Designing a minibinder against ribosomal silencing factor RsfS

Our target is the ribosomal silencing factor RsfS from Actinomycetota: MPLTPLEIARVAARAADDKKADDLVCLDLTSLTDVCDYFVICTGANARQVDAIVDEVRERVSKNCGVSPLSCEGREALSWVLVDYGSVVVHVFRPESRDFYRLETLWGDAPRLDLV

We start from this minibinder: VTEEELRRMFREEMEIVKGAEEPLEFKRLFWRGVKKVMLEFVEKVEEERGEGMTEEEVEEAIARLHRLFEEFVAEAEPLLRENEREYRRRKARQ

Predicted starting complex, target first:
């Protein structure tokens, strides 16, 4: 069964939504850059929720898509965790990190996707 | 954090990204490099804020980070395309 980056992004977004992630944004980067197809960006209110969101995303993508991350960085601090599936990158932030650095504004022209 | 420091950090990561032999490795190293630079940036700004950096100076530093990140992406795109072409040629020979 072929897996598409979009399906991975959808499973990740739904996993984050089920764990009550805030401010979930799914960006379609396919027309803007070749280095990534989709971002899934969301916020956990505290370190515990960030960790729970990351765990759920990894578990659901593994179960439903058969894919493990190429890397998962930032779990020590749980302030900004990056779960990299190659063509899909999942960003899980604490609120202060997301608001202060505004990473997603770098792709302000990217189409938003309704994946949940 | 100065513009020269940020450019050096991105340049160092770009050299690592250029070493990728496969497109997926290229993308992985790219995002690892971005995260490394941004985490290092946050650490430096927090130190500078503790030393009296103003809110205006912080906003200027963030704007520099965003601009240089866009340059880093733009530099990476043609390199990824070449990496993809080289990878396809290698697979075709196998």
């Amino acid at each position: 069964m072929p897996l598409t980056p979009l399906e991975i992004a959808r499973v990740a977004a739904r996993a984050a939504d089920d764990k009550k992630a805030d401010d979930l944004v799914c960006l379609d980067l396919t027309s803007l850059t070749d280095v990534c197809d989709y971002f899934v960006i969301c916020t956990g209110a505290n370190a515990r929720q960030v960790d729970a969101i990351v765990d759920e995303v990894r578990e659901r993508v593994s179960k439903n898509c058969g894919v493990s991350p190429l890397s998962c960085e930032g779990r020590e601090a749980l302030s900004w965790v990056l779960v990299d599936y190659g063509s899909v990158v999942v960003h899980v932030f604490r609120p202060e990190s997301r608001d202060f650095y505004r990473l997603e504004t770098l792709w302000g022209d990217a189409p938003r996707l309704d994946l949940v | 954090v100065t513009e020269e420091e940020l450019r050096r950090m991105f340049r160092e990561e770009m050299e690592i990204v250029k070493g990728a032999e496969e497109p997926l490795e290229f993308k992985r190293l790219f995002w690892r490099g971005v995260k490394k630079v941004m985490l290092e940036f946050v650490e430096k700004v927090e130190e500078e804020r503790g030393e009296g950096m103003t809110e205006e100076e912080v906003e200027e530093a963030i704007a520099r980070l965003h601009r240089l990140f866009e340059e880093f992406v733009a530099e990476a795109e043609p390199l990824l395309r070449e990496n993809e072409r080289e990878y396809r040629r290698r697979k075709a020979r196998q």

Every structure and binding outcome here is computed from modelled interfaces, and none is measured.

We begin with the binder mutation Val45Met, whose predicted interface is likely equal to that of the starting design. Val45, on helix 2, only grazes the target's Phe100. The longer methionine settles against that ring, while elsewhere the binder's Lys27 loses its hydrogen bond to the target's Ser87. The extra contact brings no clear net benefit, so the starting sequence remains our working design, the one we build on and compare against.

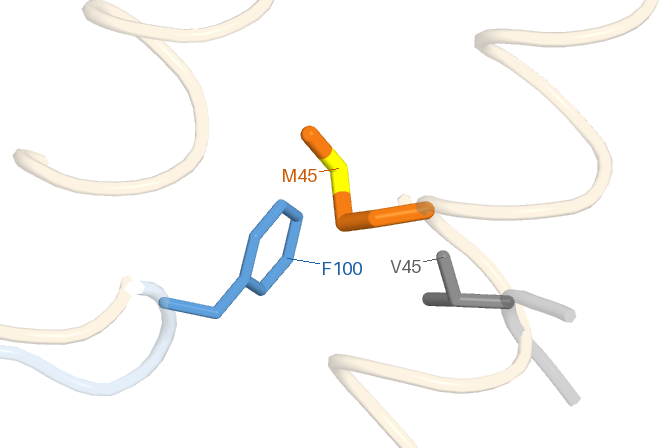
Val45Met beside the target's Phe100, with the old side chain gray, the new one orange and the target in blue. The close-ups each come from a single predicted structure, whose polar contacts are dashed; only those that persist from model to model count as bonds in the text.

With Lys35Ile in place, the binder is predicted to bind more loosely. Lys35, on helix 2, lies against the target's Glu73, Trp80 and Leu82 and hydrogen-bonds to the backbone of Glu73. The variant cannot be placed reliably on the target, but a short, branched isoleucine presumably lacks the reach and polar tip this site favors. We keep lysine.

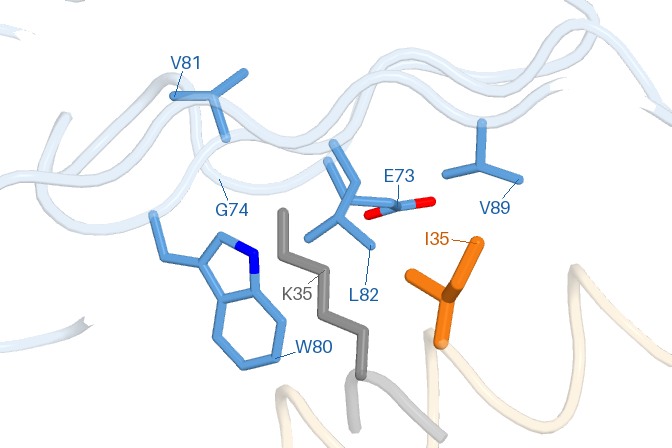
Lys35Ile with the target residues around it, including Glu73, Trp80 and Leu82.

The predicted consequence of Trp31Tyr is weakened binding. Trp31, also on helix 2, rests on a hydrophobic patch formed by the target's Cys36, Phe39, Val89 and Trp107. No dependable bound structure emerges for tyrosine, so we can only infer that its smaller ring covers the patch less well. Tryptophan stays.

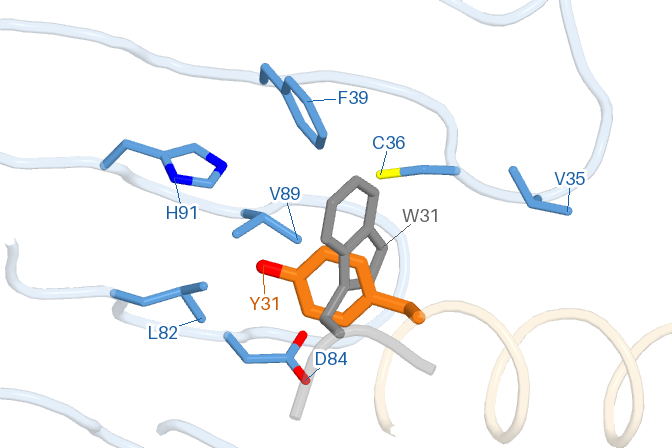
Trp31Tyr among target residues including Val35, Cys36, Phe39 and Val89.

For Glu77Phe, the modelled interface is likely worse than that of the working design. Glu77, on helix 3, touches the target's loop residue Thr33 and hydrogen-bonds to it. A phenylalanine side chain cannot make that bond, which may explain the result, although how this variant sits on the target is uncertain. We set it aside.

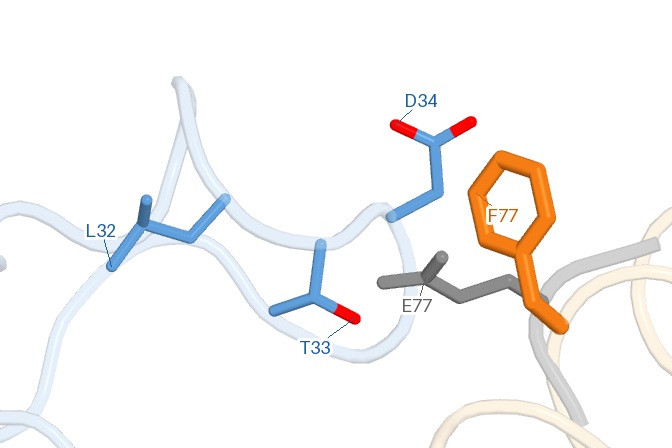
Glu77Phe next to the target's Leu32, Thr33 and Asp34.

Once we introduce Lys27Leu, the binder is expected to hold the target more loosely. On helix 2, Lys27 leans on the target's Val35 and hydrogen-bonds to Ser87. Leucine offers hydrocarbon without the charged tip, and that may be the cost, though its modelled placement is too uncertain to tell. Lysine remains.

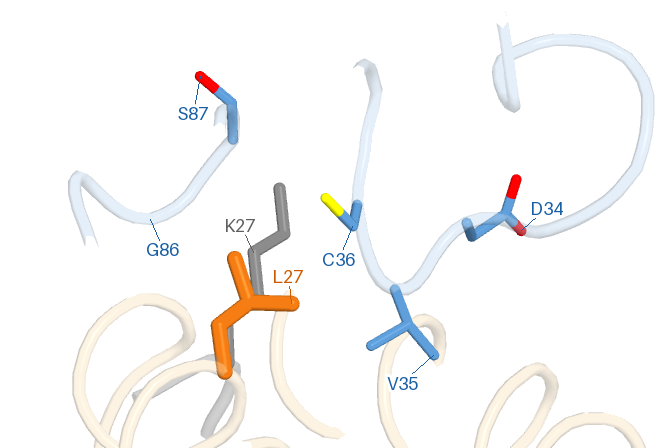
Lys27Leu near target residues including Val35, Gly86 and Ser87.

The next step pairs two mutations, Val42His/Glu70Arg, and the predicted consequence is greatly strengthened binding. On helix 2, Val42 touches the target's Tyr101, whereas histidine touches both Phe100 and Tyr101 and hydrogen-bonds to the latter. On helix 3, Glu70 hardly reaches the target's Leu106. Arginine lies along Leu106 and Trp107, hydrogen-bonds to the Leu106 backbone and forms a salt bridge with the target's Asp109, presenting a positive charge to an acidic neighbor.

Elsewhere, the binder's Trp31 gains contact with the target's Val35 and the binder's Met38 gains a backbone hydrogen bond with Tyr101, while its Lys27 loses the bond to the target's Ser87. This step alone cannot divide the credit, and both mutations enter the working design.

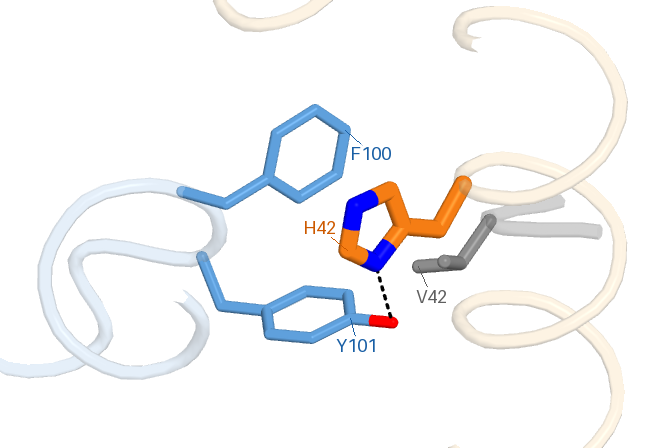
Val42His beside the target's Phe100 and Tyr101.

The predicted interface for Glu59Asp is likely on a par with that of the new working design. Either acid at this helix 3 position forms a salt bridge with the target's Arg102, and in the variant the binder's Ile62 also touches that arginine. The pairing seems to tolerate a shorter side chain. We keep glutamate.

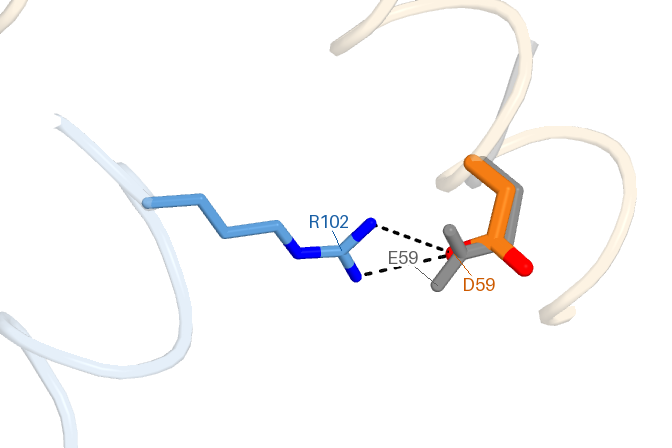
Glu59Asp with the target's Arg102.

With Leu80Ala, the binder is predicted to bind less tightly. Leu80, on helix 3, sits against the target's Asp34 and Val35, while alanine makes no lasting contact. A lone methyl group is probably too short to reach this loop, so leucine stays.

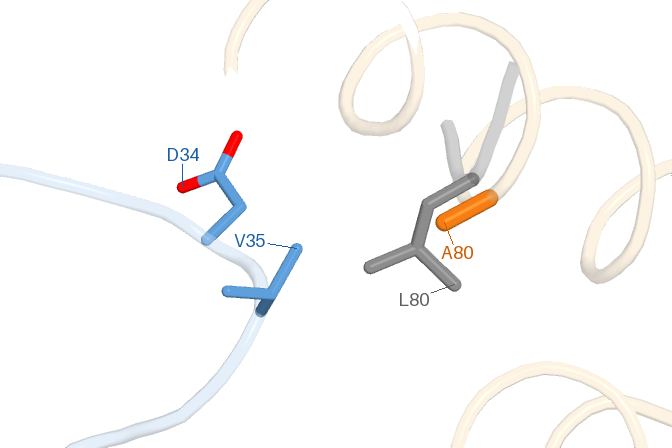
Leu80Ala with the target's Asp34 and Val35.

The computed effect of Lys35Arg is strengthened binding. In the working design, lysine touches the target's Glu73, Trp80 and Leu82 and hydrogen-bonds to the Trp80 backbone. Arginine does the same, and the binder's Met38 even loses its backbone bond with the target's Tyr101, so the contacts alone do not explain the gain. Perhaps the flat, charged guanidinium group fits better beside an acid and an aromatic ring, which would also agree with isoleucine faring poorly here. We carry Arg35 forward.

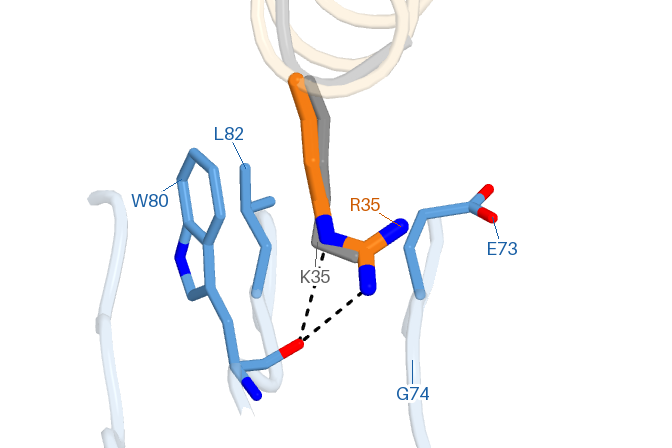
Lys35Arg with the target's Glu73, Gly74, Trp80 and Leu82.

For His42Gly, the modelled interface is likely as good as that of the working design. Glycine gives up the hydrogen bond to the target's Tyr101 and only brushes that residue and Phe100. Meanwhile, the binder's Met38 regains its backbone bond with Tyr101 and its Leu39 meets the target's Trp80, which may compensate. That histidine is dispensable here suggests that Arg70 supplied much of the gain when the two arrived together. With no improvement, we retain His42.

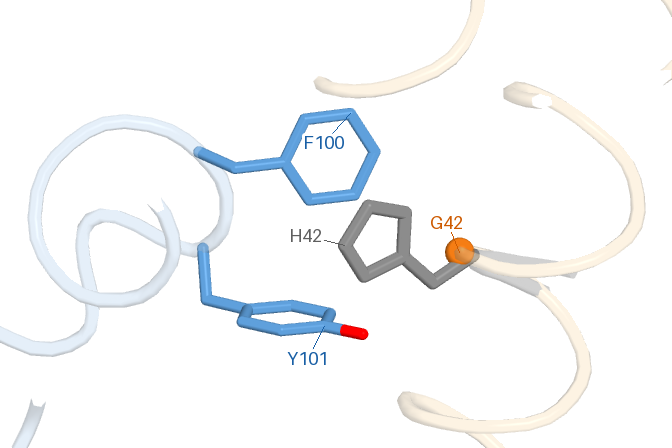
His42Gly beside the target's Phe100 and Tyr101.

Once Ile62Arg is made, the binder is expected to bind much as before. Ile62, on helix 3, rests against the target's Phe100. Arginine keeps that contact and adds a hydrogen bond to the Phe100 backbone, but it also presses against the target's Arg102. Repulsion between the two positive charges may cancel the benefit, and we keep isoleucine.

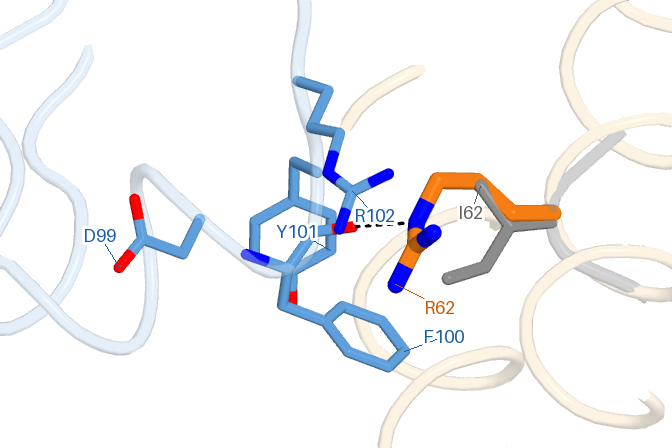
Ile62Arg with the target's Asp99, Phe100, Tyr101 and Arg102.

The predicted result of His66Asp is weakened binding. His66, on helix 3, hydrogen-bonds to the backbone of the target's Tyr101 and touches Arg102 and Leu106. Aspartate retains only the Leu106 contact. An acid near Arg102 might look attractive, but no salt bridge appears, and the ring's bulk and hydrogen bond seem to be worth more. Histidine stays.

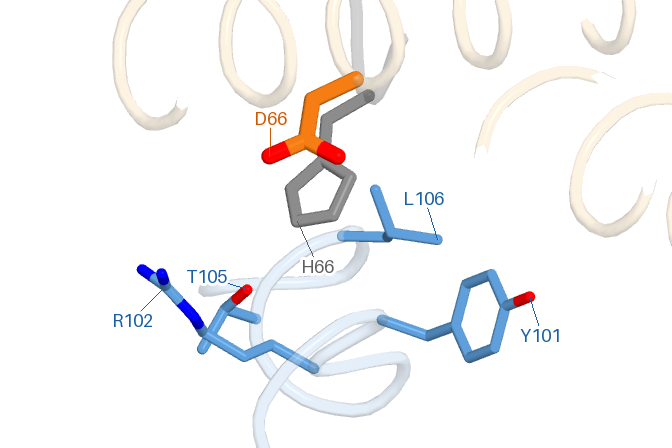
His66Asp with the target's Tyr101, Arg102, Thr105 and Leu106.

The computed interface for Glu77Asp is likely better than that of the working design. Aspartate preserves the contact and hydrogen bond with the target's Thr33, and now also nestles against Asp34 and hydrogen-bonds to its backbone. The binder's Val73 comes into contact with Thr33 too. Both acids sit near the negative charge of Asp34, so the advantage probably comes from the shorter side chain fitting the loop more closely. Asp77 joins the working design.

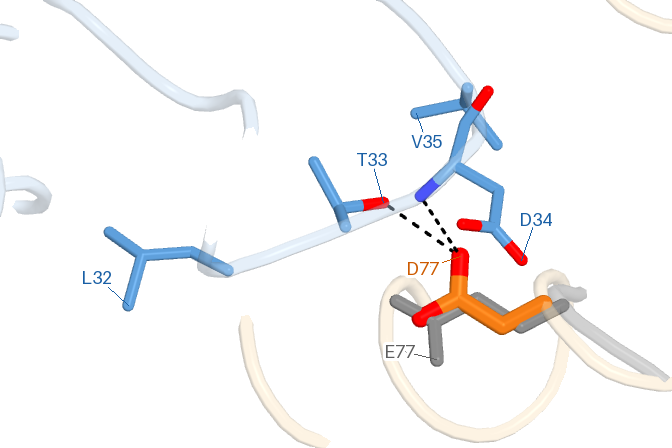
Glu77Asp with the target's Leu32, Thr33, Asp34 and Val35.

With Lys27Leu/His66Met in place, the binder is predicted to bind more loosely. Leu27 keeps lysine's contact with the target's Val35 and adds Gly86. Met66 touches the target's Tyr101 and Leu106, but loses histidine's hydrogen bond to the Tyr101 backbone and its contact with Arg102. Elsewhere, the binder's Trp31 reaches the target's Leu82, and its Met38 recovers the backbone bond with Tyr101. Both mutated positions have already proved sensitive, so either or both could be responsible. We adopt neither mutation.

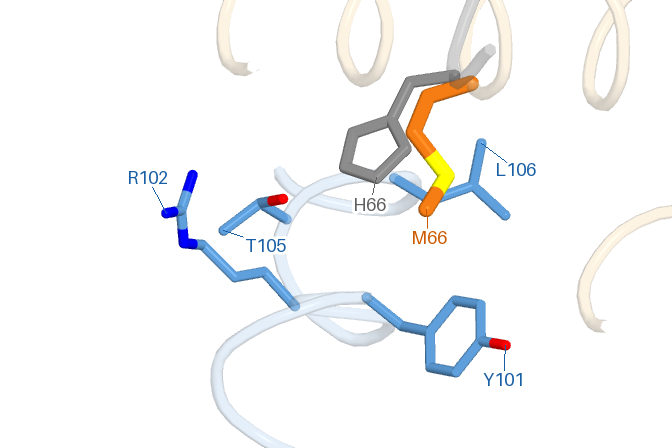
His66Met with the target's Tyr101, Arg102, Thr105 and Leu106.

The expected consequence of Arg49Met is preserved binding. Although Arg49, on helix 2, touches the target's Phe100 in the starting design, it has no consistent partner in the working design, and methionine finds none either. That probably explains the indifference, and we leave arginine in place.

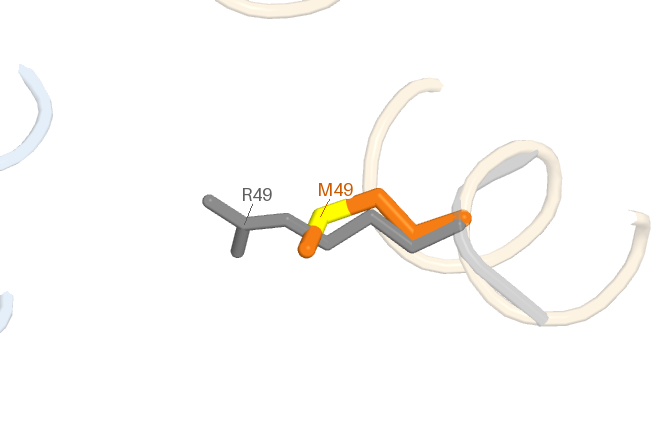
Arg49Met, with no target residue close enough to be drawn.

For Leu24Arg/Asp77Leu, the predicted interface is likely far worse than that of the working design. Leu24, on helix 2, makes a hydrophobic contact with the target's Leu70, which arginine scarcely touches. Leu77 still meets the target's Asp34, but loses the contact with Thr33 and the hydrogen bonds to that loop. We have put a charge at a greasy contact and a greasy side chain at a polar one, and cannot say which costs more. Both mutations are dropped.

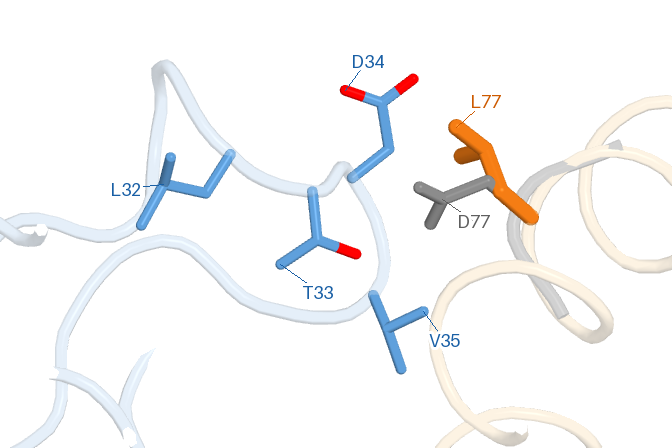
Asp77Leu with the target's Leu32, Thr33, Asp34 and Val35.

Once we make Arg32Ala, the binder is predicted to bind about as before. Arg32, on helix 2, lies against the target's Glu73, which alanine only skims. Despite the opposite charges, that contact appears to contribute little. The working design is unchanged.

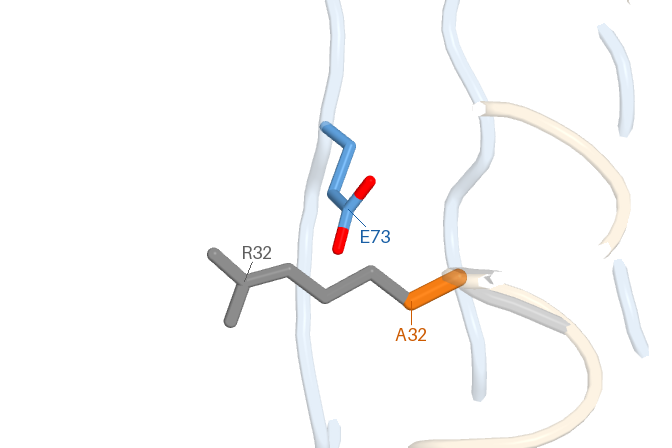
Arg32Ala with the target's Glu73.

The best design overall therefore carries Lys35Arg/Val42His/Glu70Arg/Glu77Asp. Its interface is modelled with confidence, and it is predicted to bind far better than the starting design.

Here is its sequence: VTEEELRRMFREEMEIVKGAEEPLEFKRLFWRGVRKVMLEFHEKVEEERGEGMTEEEVEEAIARLHRLFREFVAEADPLLRENEREYRRRKARQ

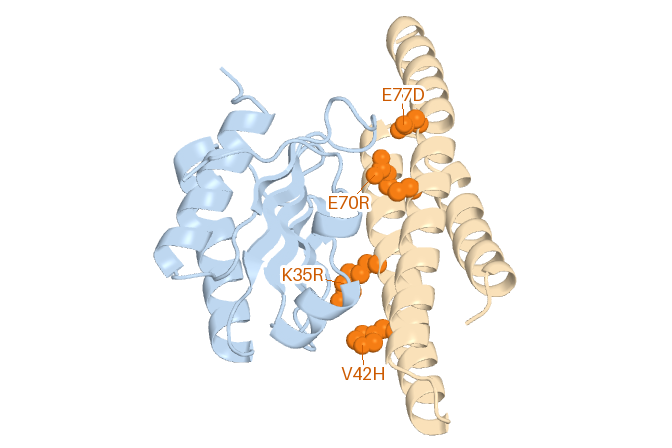
The whole final complex, with the target pale blue, the binder pale orange and the side chains that differ from the start as orange spheres.

So what does RsfS want from a binder? Along binder helix 2, the predictions favor tryptophan at 31, over the target's Val35, Cys36, Phe39 and Val89, and a long, positive side chain at 35, preferably arginine, against the target's Glu73, Trp80 and Leu82. They also prefer lysine to leucine at binder position 27.

Along helix 3, they favor histidine at 66, bonding to the backbone of the target's Tyr101, and probably arginine at 70, reaching the target's Leu106, Trp107 and Asp109. The target loop from Thr33 to Val35 is best served by a short hydrogen-bonding acid at binder position 77 and the bulk of leucine at 80. Binder positions 32, 42, 45, 49, 59 and 62 tolerate the replacements we have seen, without clear gain.

The predictions argue against shrinking the binder's Trp31 or Leu80, putting aspartate at 66, or trading the polar side chains at 27, 35 and 77 for hydrophobic ones. They favor a binder that covers the target's hydrophobic patches while keeping well-placed hydrogen bonds to its exposed backbone.